Designing a minibinder against the conjugal transfer protein TrbN

A tryptophan on a helix of TrbN, a conjugal transfer protein from Pseudomonadota, lies where the strand and first helix of an 89-residue minibinder meet the target. The binder's strand pairs with a strand near the target's C-terminus, while two of its helices lie against the neighboring helical surface. Nothing here has been measured: all structures and outcomes are computational predictions.

Target sequence: MSGIPPVILEQRIVCSIAASIKFNLPANVLLAVAEIENGRPGLQSPNANGTRDIGFMQFNTSYLASLSQYGIRPEHVAASNCYPFDLAAWRIAGHLQRDQGDIWTRAANYHSRTPKYNLIYRKKLLNAAAKWETWLTENFKVRDITP

Starting binder: MEKKDVFLFRININKEFMRVLREIAQNEGAYDPDYREALVDFLDAIDIPMSDEAEELLEELKEALRNDGSDGEEFKRLARELIDALEKQ

This is the structural model for those sequences.
């Protein structure tokens, strides 16, 4: 986590765990996604196609446009609170429930359904989720499955 | 369970490595070059216990995936042989 302020790291951890409990989502998966996305409140990361990735969980502006009918706007995911993690948990839960393939392919669909980019993300996800599995087991009472 | 226990997915890296090998073994052709590169990177990044036979097959598989002229049958066969070697150890 080089260069990240400690307060931002604490926010990621606290909000990810809270969202995982709220959505009955595996906490190590959400913590891994938050780490891989490496976002911060107000961050806007440009993409080659003219879209941007926004905030803590790096929501793409095209994806957010698809949610505008629910009143969800870019400033909501840019915020310095837990809302971006709640929305990400909801999105990941959707991928796990509705997408095809193994569970890790479905989780990596958060980033991309393109096979190359999904595989690259899936590798990062497995490594980060394993690290967070160990950390969670040391710091919390856990219940687990091997998917 | 106590209230507010944390749910997590336990990682079995051997299982996930084997899953990718099975995907390669079941593929109906040559992957595009960018995907083959991503597969080699995945196989390089995962450190699981291997016999000398399995390590040799893994290196052959990675070379077959890098070969632009491959029609897919060679790396499919090598993936199947690697799976067999890993299951024996």
């Amino acid at each position: 986590m080089s260069g990240i302020p400690p307060v931002i790291l604490e926010q990621r951890i606290v909000c990810s765990i809270a969202a995982s409990i709220k959505f009955n989502l595996p906490a190590n998966v959400l913590l891994a996604v938050a780490e891989i996305e490496n976002g911060r409140p107000g961050l806007q990361s440009p993409n080659a196609n003219g879209t941007r990735d926004i905030g803590f969980m790096q929501f793409n502006t095209s994806y957010l446009a698809s949610l505008s009918q629910y009143g969800i706007r870019p400033e909501h995911v840019a915020a310095s609170n837990c809302y971006p993690f709640d929305l990400a948990a909801w999105r990941i839960a959707g991928h796990l429930q509705r997408d095809q393939g193994d569970i890790w392919t479905r989780a990596a669909n958060y980033h991309s359904r393109t096979p190359k980019y999904n595989l690259i993300y899936r590798k990062k996800l497995l490594n980060a989720a394993a690290k967070w599995e160990t950390w969670l087991t040391e710091n919390f009472k856990v219940r687990d499955i091997t998917p | 369970m106590e209230k507010k226990d944390v749910f997590l997915f336990r990682i079995n890296i051997n299982k996930e490595f084997m899953r990718v090998l099975r995907e390669i073994a079941q593929n109906e052709g040559a992957y595009d070059p960018d995907y083959r590169e991503a597969l080699v990177d995945f196989l390089d990044a995962i450190d699981i216990p291997m016999s000398d036979e399995a390590e040799e097959l893994l290196e052959e598989l990675k070379e077959a995936l890098r070969n632009d002229g491959s029609d897919g049958e060679e790396f499919k066969r090598l993936a199947r042989e690697l799976i067999d070697a890993l299951e024996k150890q």

Replacements are always in the binder. Each design is compared with the parent sequence, the best one up to that point.

1. Leu8Gln changes a strand residue that packs against the target's Asn28, Glu133, Leu136, Val142 and Asp144, with backbone hydrogen bonds to Arg143 and Ile145. The replacement is predicted to be strongly deleterious, and no reliable complex emerges. Possibly this sequence cannot afford a polar amide beside the target's Leu136 and Val142.

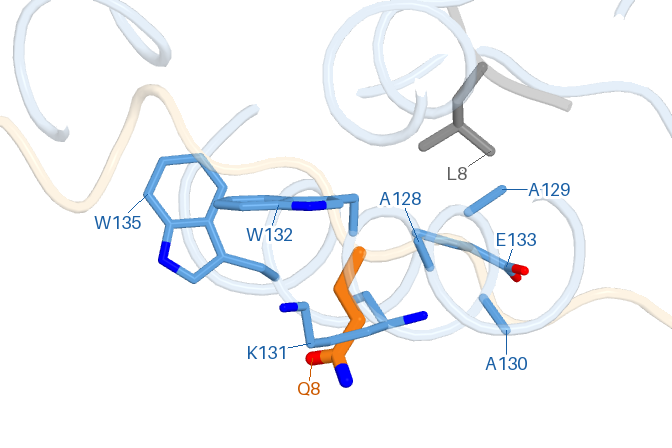
Leu8Gln overlaid on the parent's pose near target Ala129, Ala130 and Glu133, with the old side chain gray, the new one orange and target residues blue. Dashes in these pictures mark polar contacts in a single prediction; some don't hold up in repeat predictions, and the text doesn't count them.

2. Leu8Gln/Asp41Glu combines that replacement with a longer acid in the second helix, where Asp41 only grazes the target's Lys123. This design is predicted to bind far worse, again without a dependable placement. Leu8Gln alone does as much, so we learn little about Glu41.

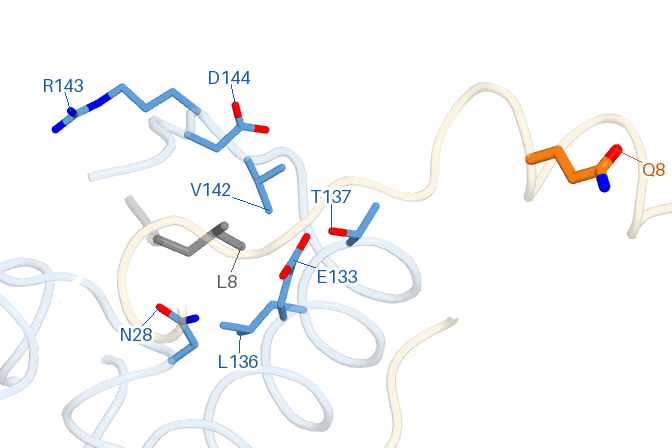
Leu8Gln overlaid on the parent's pose, among target Asn28, Glu133, Leu136 and Val142.

3. Glu2Gly/Ala38Phe alters a loop residue with no steady target contact and a second-helix alanine resting on the target's Leu119. The pair is expected to reduce affinity sharply, and the binder's position becomes uncertain. A phenyl ring may be too large for the space a methyl group fills, though the glycine could also contribute.

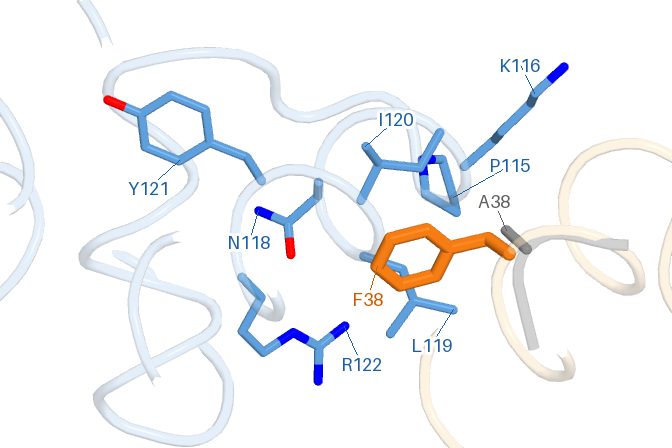
Ala38Phe overlaid on the parent's pose, near target Lys116, Leu119 and Ile120.

4. Met1Ile/Asn12Ser changes the N-terminal residue, which has no lasting hold on the target, and a loop asparagine that brushes the target's Thr146. Binding is predicted to weaken greatly. Neither new residue makes a steady contact, and the binder's Ile11 loses the target's Leu126. These small differences hardly explain so large an effect.

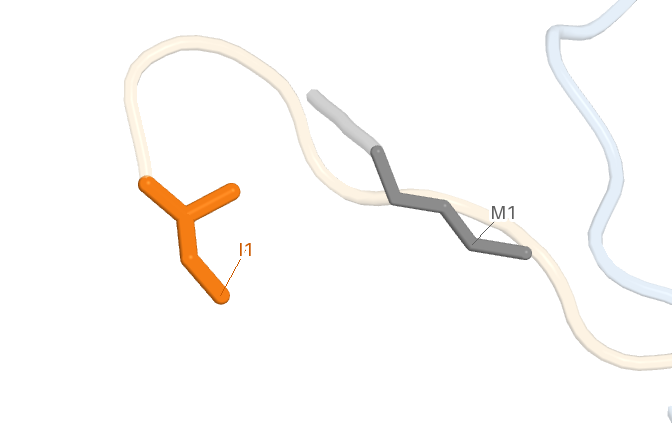
Met1Ile, with the old binder overlaid on the new pose and no target residue close enough to draw.

5. Phe17Met replaces a first-helix residue that has no steady contact with TrbN. The prediction is for much worse binding, with no trustworthy pose. Any effect is presumably indirect, perhaps through the binder's own packing.

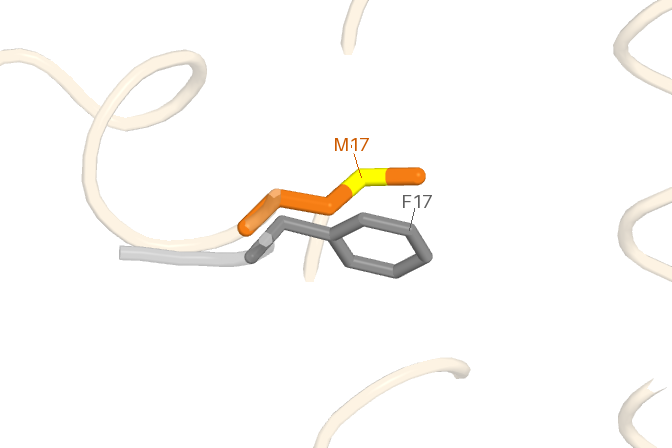
Phe17Met, with no target residue close enough to draw.

6. Glu2Gln/Glu23Pro removes two acids. Glu2 has no regular partner, while Glu23, in the first helix, forms a salt bridge with the target's Arg122 and sits near the like charge of its Asp102. A large loss of affinity is expected, and the complex is poorly defined. Proline cannot make the salt bridge and tends to break helices, which makes it the likelier cause, although it is not tested alone.

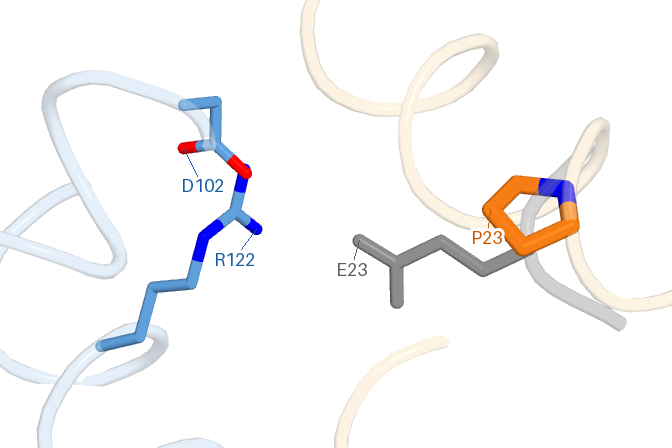
Glu23Pro beside target Asp102 and Arg122.

7. Lys4Ile/Phe17Met pairs the methionine of design 5 with a replacement just before the strand, where Lys4 skims the target's Ile21. The combination is predicted to be beneficial and becomes the parent sequence. Ile4 lightly touches the target's Ile21, Phe140 and Lys141, Met17 has no steady target contact, and the binder's Ala38 gains the target's Ile120. Since only Ile4 separates this design from design 5, it makes the difference when Met17 is present. A nonpolar side chain may suit this greasy spot, but the contacts are too light to settle the reason.

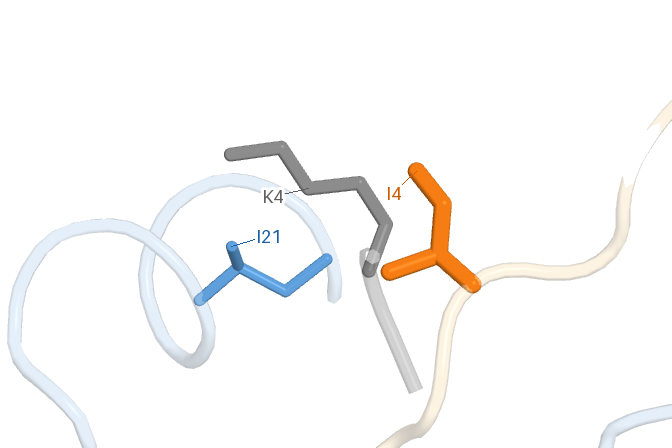
Lys4Ile next to target Ile21.

8. Val6Glu/Phe7Asp puts two acids into the strand. Val6 packs on the target's Leu136 and Phe140 and makes backbone hydrogen bonds to Lys141 and Arg143. Phe7 lies against the target's Leu25, Pro26, Arg143 and Ile145, with a backbone bond to Ala27. The design is predicted to bind far worse. The binder adopts a different pose in which neither acid holds a steady contact, probably because charges on these largely nonpolar surfaces undo the strand pairing.

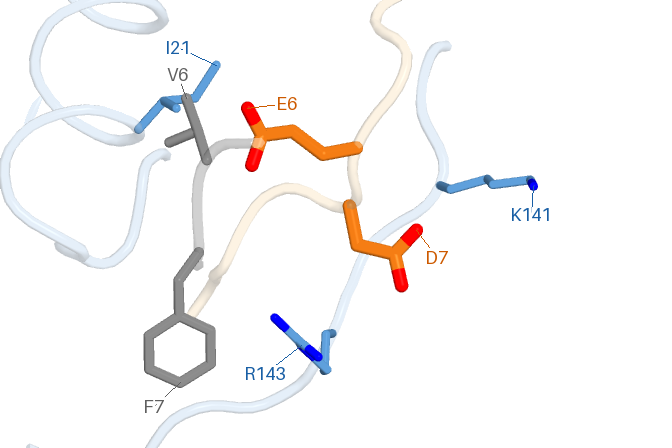
Val6Glu/Phe7Asp, with the old binder overlaid on the new pose and target Ile21, Lys141 and Arg143 drawn.

9. Ile4Lys/Asp41Glu restores the lysine in place of an isoleucine that brushes the target's Ile21, Phe140 and Lys141, and lengthens the acid that grazes its Lys123. The result is predicted to be strongly deleterious, with no reliable pose. This recreates the Lys4 and Met17 combination of design 5, so Glu41 need not be responsible.

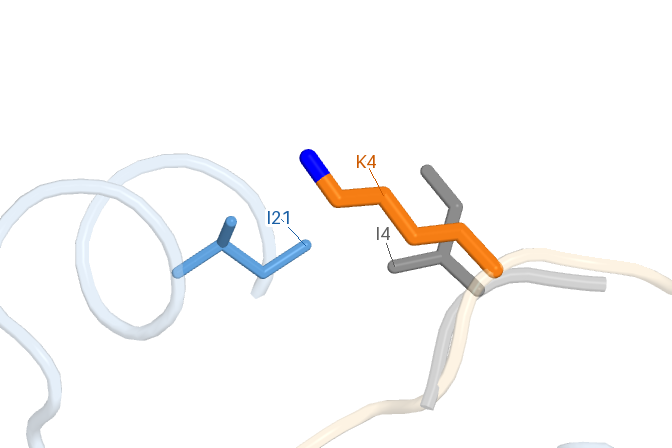
Ile4Lys next to target Ile21.

10. Phe9Ile shrinks a strand residue whose ring sits among the target's Pro26, Val29, Ile103, Trp104, Ile145 and Pro147. It is predicted to weaken binding. Ile9 keeps Pro26, Ile103, Trp104 and a backbone bond to Asn28, but no longer reaches Val29, Ile145 or Pro147. The binder's Phe7 also loses the target's Leu25 and Pro26, and its Arg10 loses a backbone bond to the target's Ile145. An underfilled pocket seems to loosen the strand on both sides.

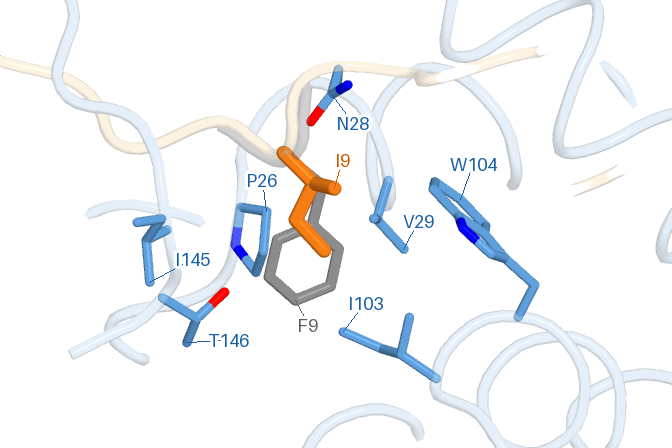
Phe9Ile among target Pro26, Val29, Ile103, Trp104 and Ile145.

11. Ile13Phe enlarges a residue at the start of the first helix that has no steady target contact. This replacement is expected to enhance affinity and is carried forward with Ile4 and Met17. The ring reaches the target's Leu126 and Ala130, and the binder's Phe42 picks up the target's Arg122, although its Glu16 stops packing on the target's Trp104. The likely gain is burial of nonpolar surface that isoleucine cannot reach.

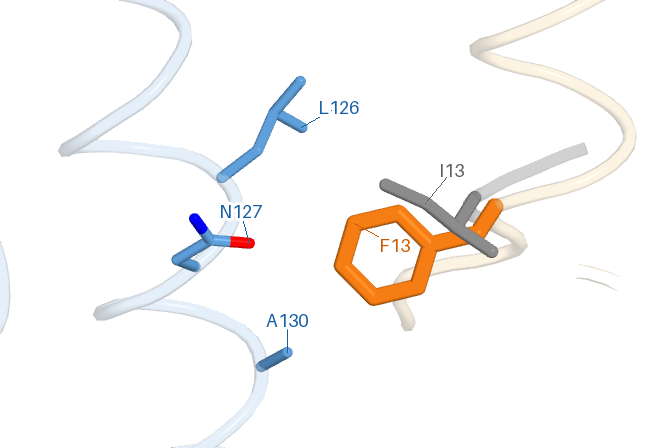
Ile13Phe beside target Leu126, Asn127 and Ala130.

12. Asp5Glu/Asp34Glu lengthens two acids: Asp5 in the strand lies on the target's Lys141, and Asp34 in the second helix forms a salt bridge with its Lys116. The pair is predicted to be neutral, so the parent sequence stays. Both keep their partners, and Glu5 also touches the target's Arg143. The binder's Asp32 gains a salt bridge to the target's Lys116, while its Phe42 loses the target's Arg122. Flexible lysines can probably accommodate either length of acid.

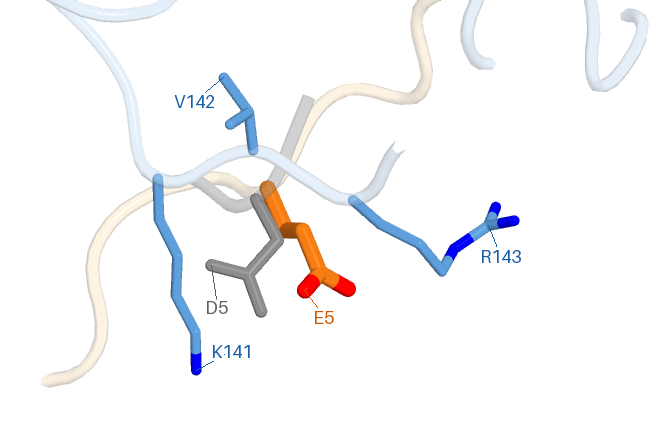
Asp5Glu beside target Lys141, Val142 and Arg143.

13. Arg10Asn/Ile24Ser replaces a loop arginine that forms salt bridges with the target's Glu133 and Asp144, and a first-helix isoleucine without steady target contact. Predicted affinity is essentially unchanged, and neither is kept. Asn10 hydrogen-bonds to the target's Glu133 and Thr146 and preserves the backbone bond to Ile145, while Ser24 stays out of the interface. Neutral hydrogen bonds may be able to stand in for the salt bridges.

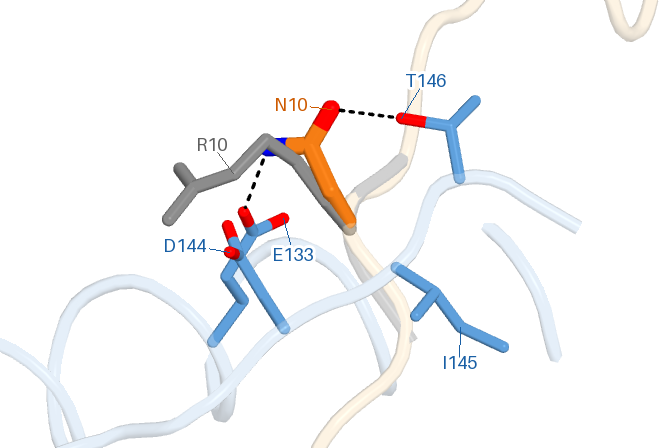
Arg10Asn near target Glu133, Asp144, Ile145 and Thr146.

14. Phe9Val/Ile24Ser combines the same serine, at a position without steady contact, with a smaller replacement for the ring in the target's Trp104 pocket. This design is predicted to bind worse. Val9 packs only on the target's Pro26 and Trp104, and Ser24 just reaches its Lys123. The binder's Lys15 and Glu16 lose hydrogen bonds to the target's Pro147 and Trp104, respectively. Designs 10 and 13 point toward the underfilled pocket as the cause, although valine is not tested alone.

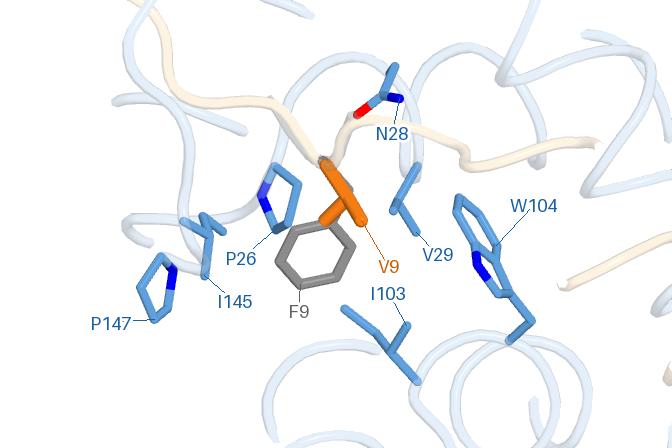
Phe9Val among target Pro26, Val29, Ile103, Trp104 and Pro147.

15. Leu8Gln returns, now alongside Ile4, Phe13 and Met17, with the leucine still packed against the target's Asn28, Glu133, Leu136, Val142 and Asp144. Here it is predicted to be neutral and is not adopted. Gln8 keeps the strand pairing and most of the packing, and adds hydrogen bonds to the target's Thr137 and Asp144. The site is partly polar, and this parent may be anchored well enough elsewhere to accept an amide that the starting sequence could not.

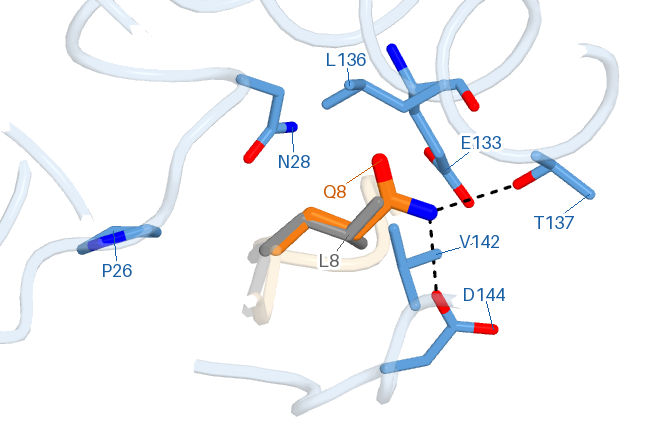
Leu8Gln among target Asn28, Glu133, Leu136, Thr137 and Asp144.

16. Arg10Leu/Asn12Asp replaces the arginine paired with the target's Glu133 and Asp144, and the asparagine that brushes its Thr146. The pair is expected to reduce affinity severely, leaving no credible pose. Unlike asparagine, leucine offers those acids no hydrogen bond, and Asp12 adds negative charge nearby. Either could be responsible.

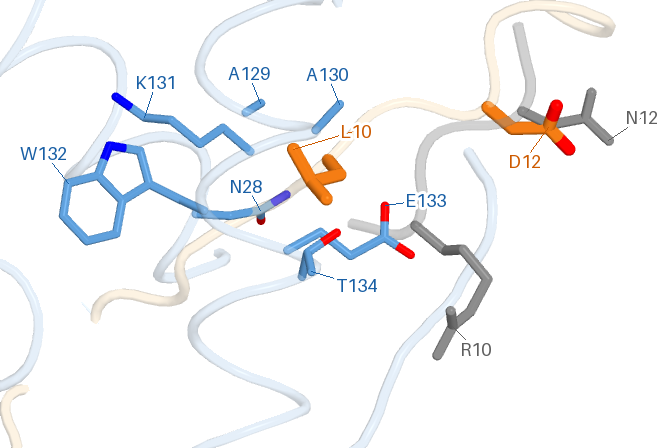
Arg10Leu/Asn12Asp overlaid on the parent's pose, near target Asn28, Ala130 and Glu133.

17. Tyr35Phe removes the hydroxyl from a second-helix ring lying on the target's Pro115, Lys116 and Leu119. Binding is predicted to be about the same, and the parent sequence stands. Phe35 makes the same contacts, suggesting that the ring does the work.

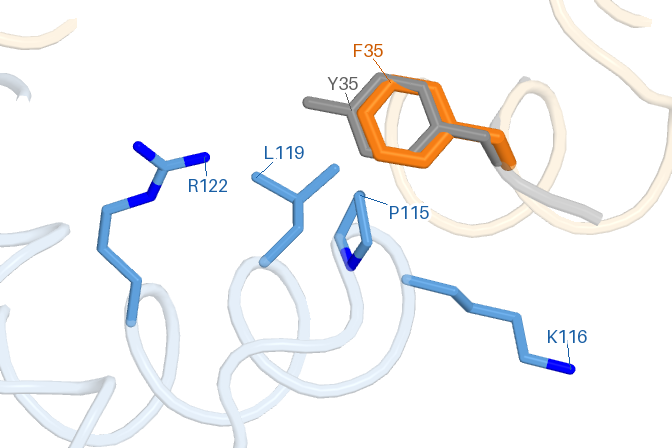
Tyr35Phe against target Pro115, Lys116 and Leu119.

18. Phe9Tyr/Asp34Arg adds a hydroxyl to the ring in the target's Trp104 pocket and reverses the charge that pairs with its Lys116. Together they are predicted to weaken binding. Tyr9 retains the phenylalanine's contacts, but Arg34 faces a like charge, and the binder's Phe7 loses the target's Leu25 and Pro26. Repulsion and a hydroxyl in a nonpolar pocket are both plausible costs, and this design cannot separate them.

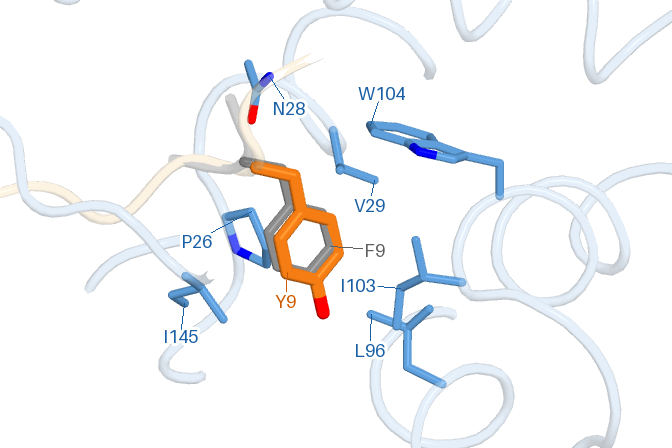
Phe9Tyr among target Pro26, Val29, Leu96, Ile103 and Trp104.

The best overall is design 11, which carries Lys4Ile/Ile13Phe/Phe17Met. It has a confidently modelled interface and is predicted to bind better than the starting sequence.

Final binder: MEKIDVFLFRINFNKEMMRVLREIAQNEGAYDPDYREALVDFLDAIDIPMSDEAEELLEELKEALRNDGSDGEEFKRLARELIDALEKQ

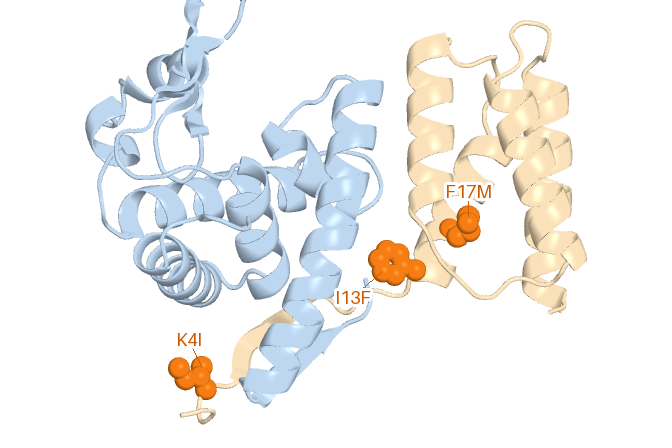
The final complex, with the target pale blue, the binder pale orange and side chains that differ from the start as orange spheres.

The predictions favor a binder whose strand pairs with the target's Lys141 to Ile145 and presents nonpolar side chains at positions 6 and 7. Phenylalanine is preferred at position 9, filling the pocket beside the target's Trp104. Next to it, Ile11 and Phe13 cover the target's Leu126 and Ala130. Leucine is the safer choice at position 8, where tolerance of glutamine depends on the rest of the sequence, and position 4 prefers isoleucine to lysine, at least with Met17. Position 10 appears to want a hydrogen-bond donor for the target's Glu133. Along the second helix, the modelled interface uses an acid at 34 for the target's Lys116, an aromatic ring at 35, and Ala38, Leu39 and Phe42 around the target's Leu119.

The predictions argue against smaller aliphatic residues at position 9 and a pair of acids at 6 and 7. With less certainty, because each came with another replacement, they also disfavor leucine at 10, proline at 23, a positive charge at 34 and bulk at 38.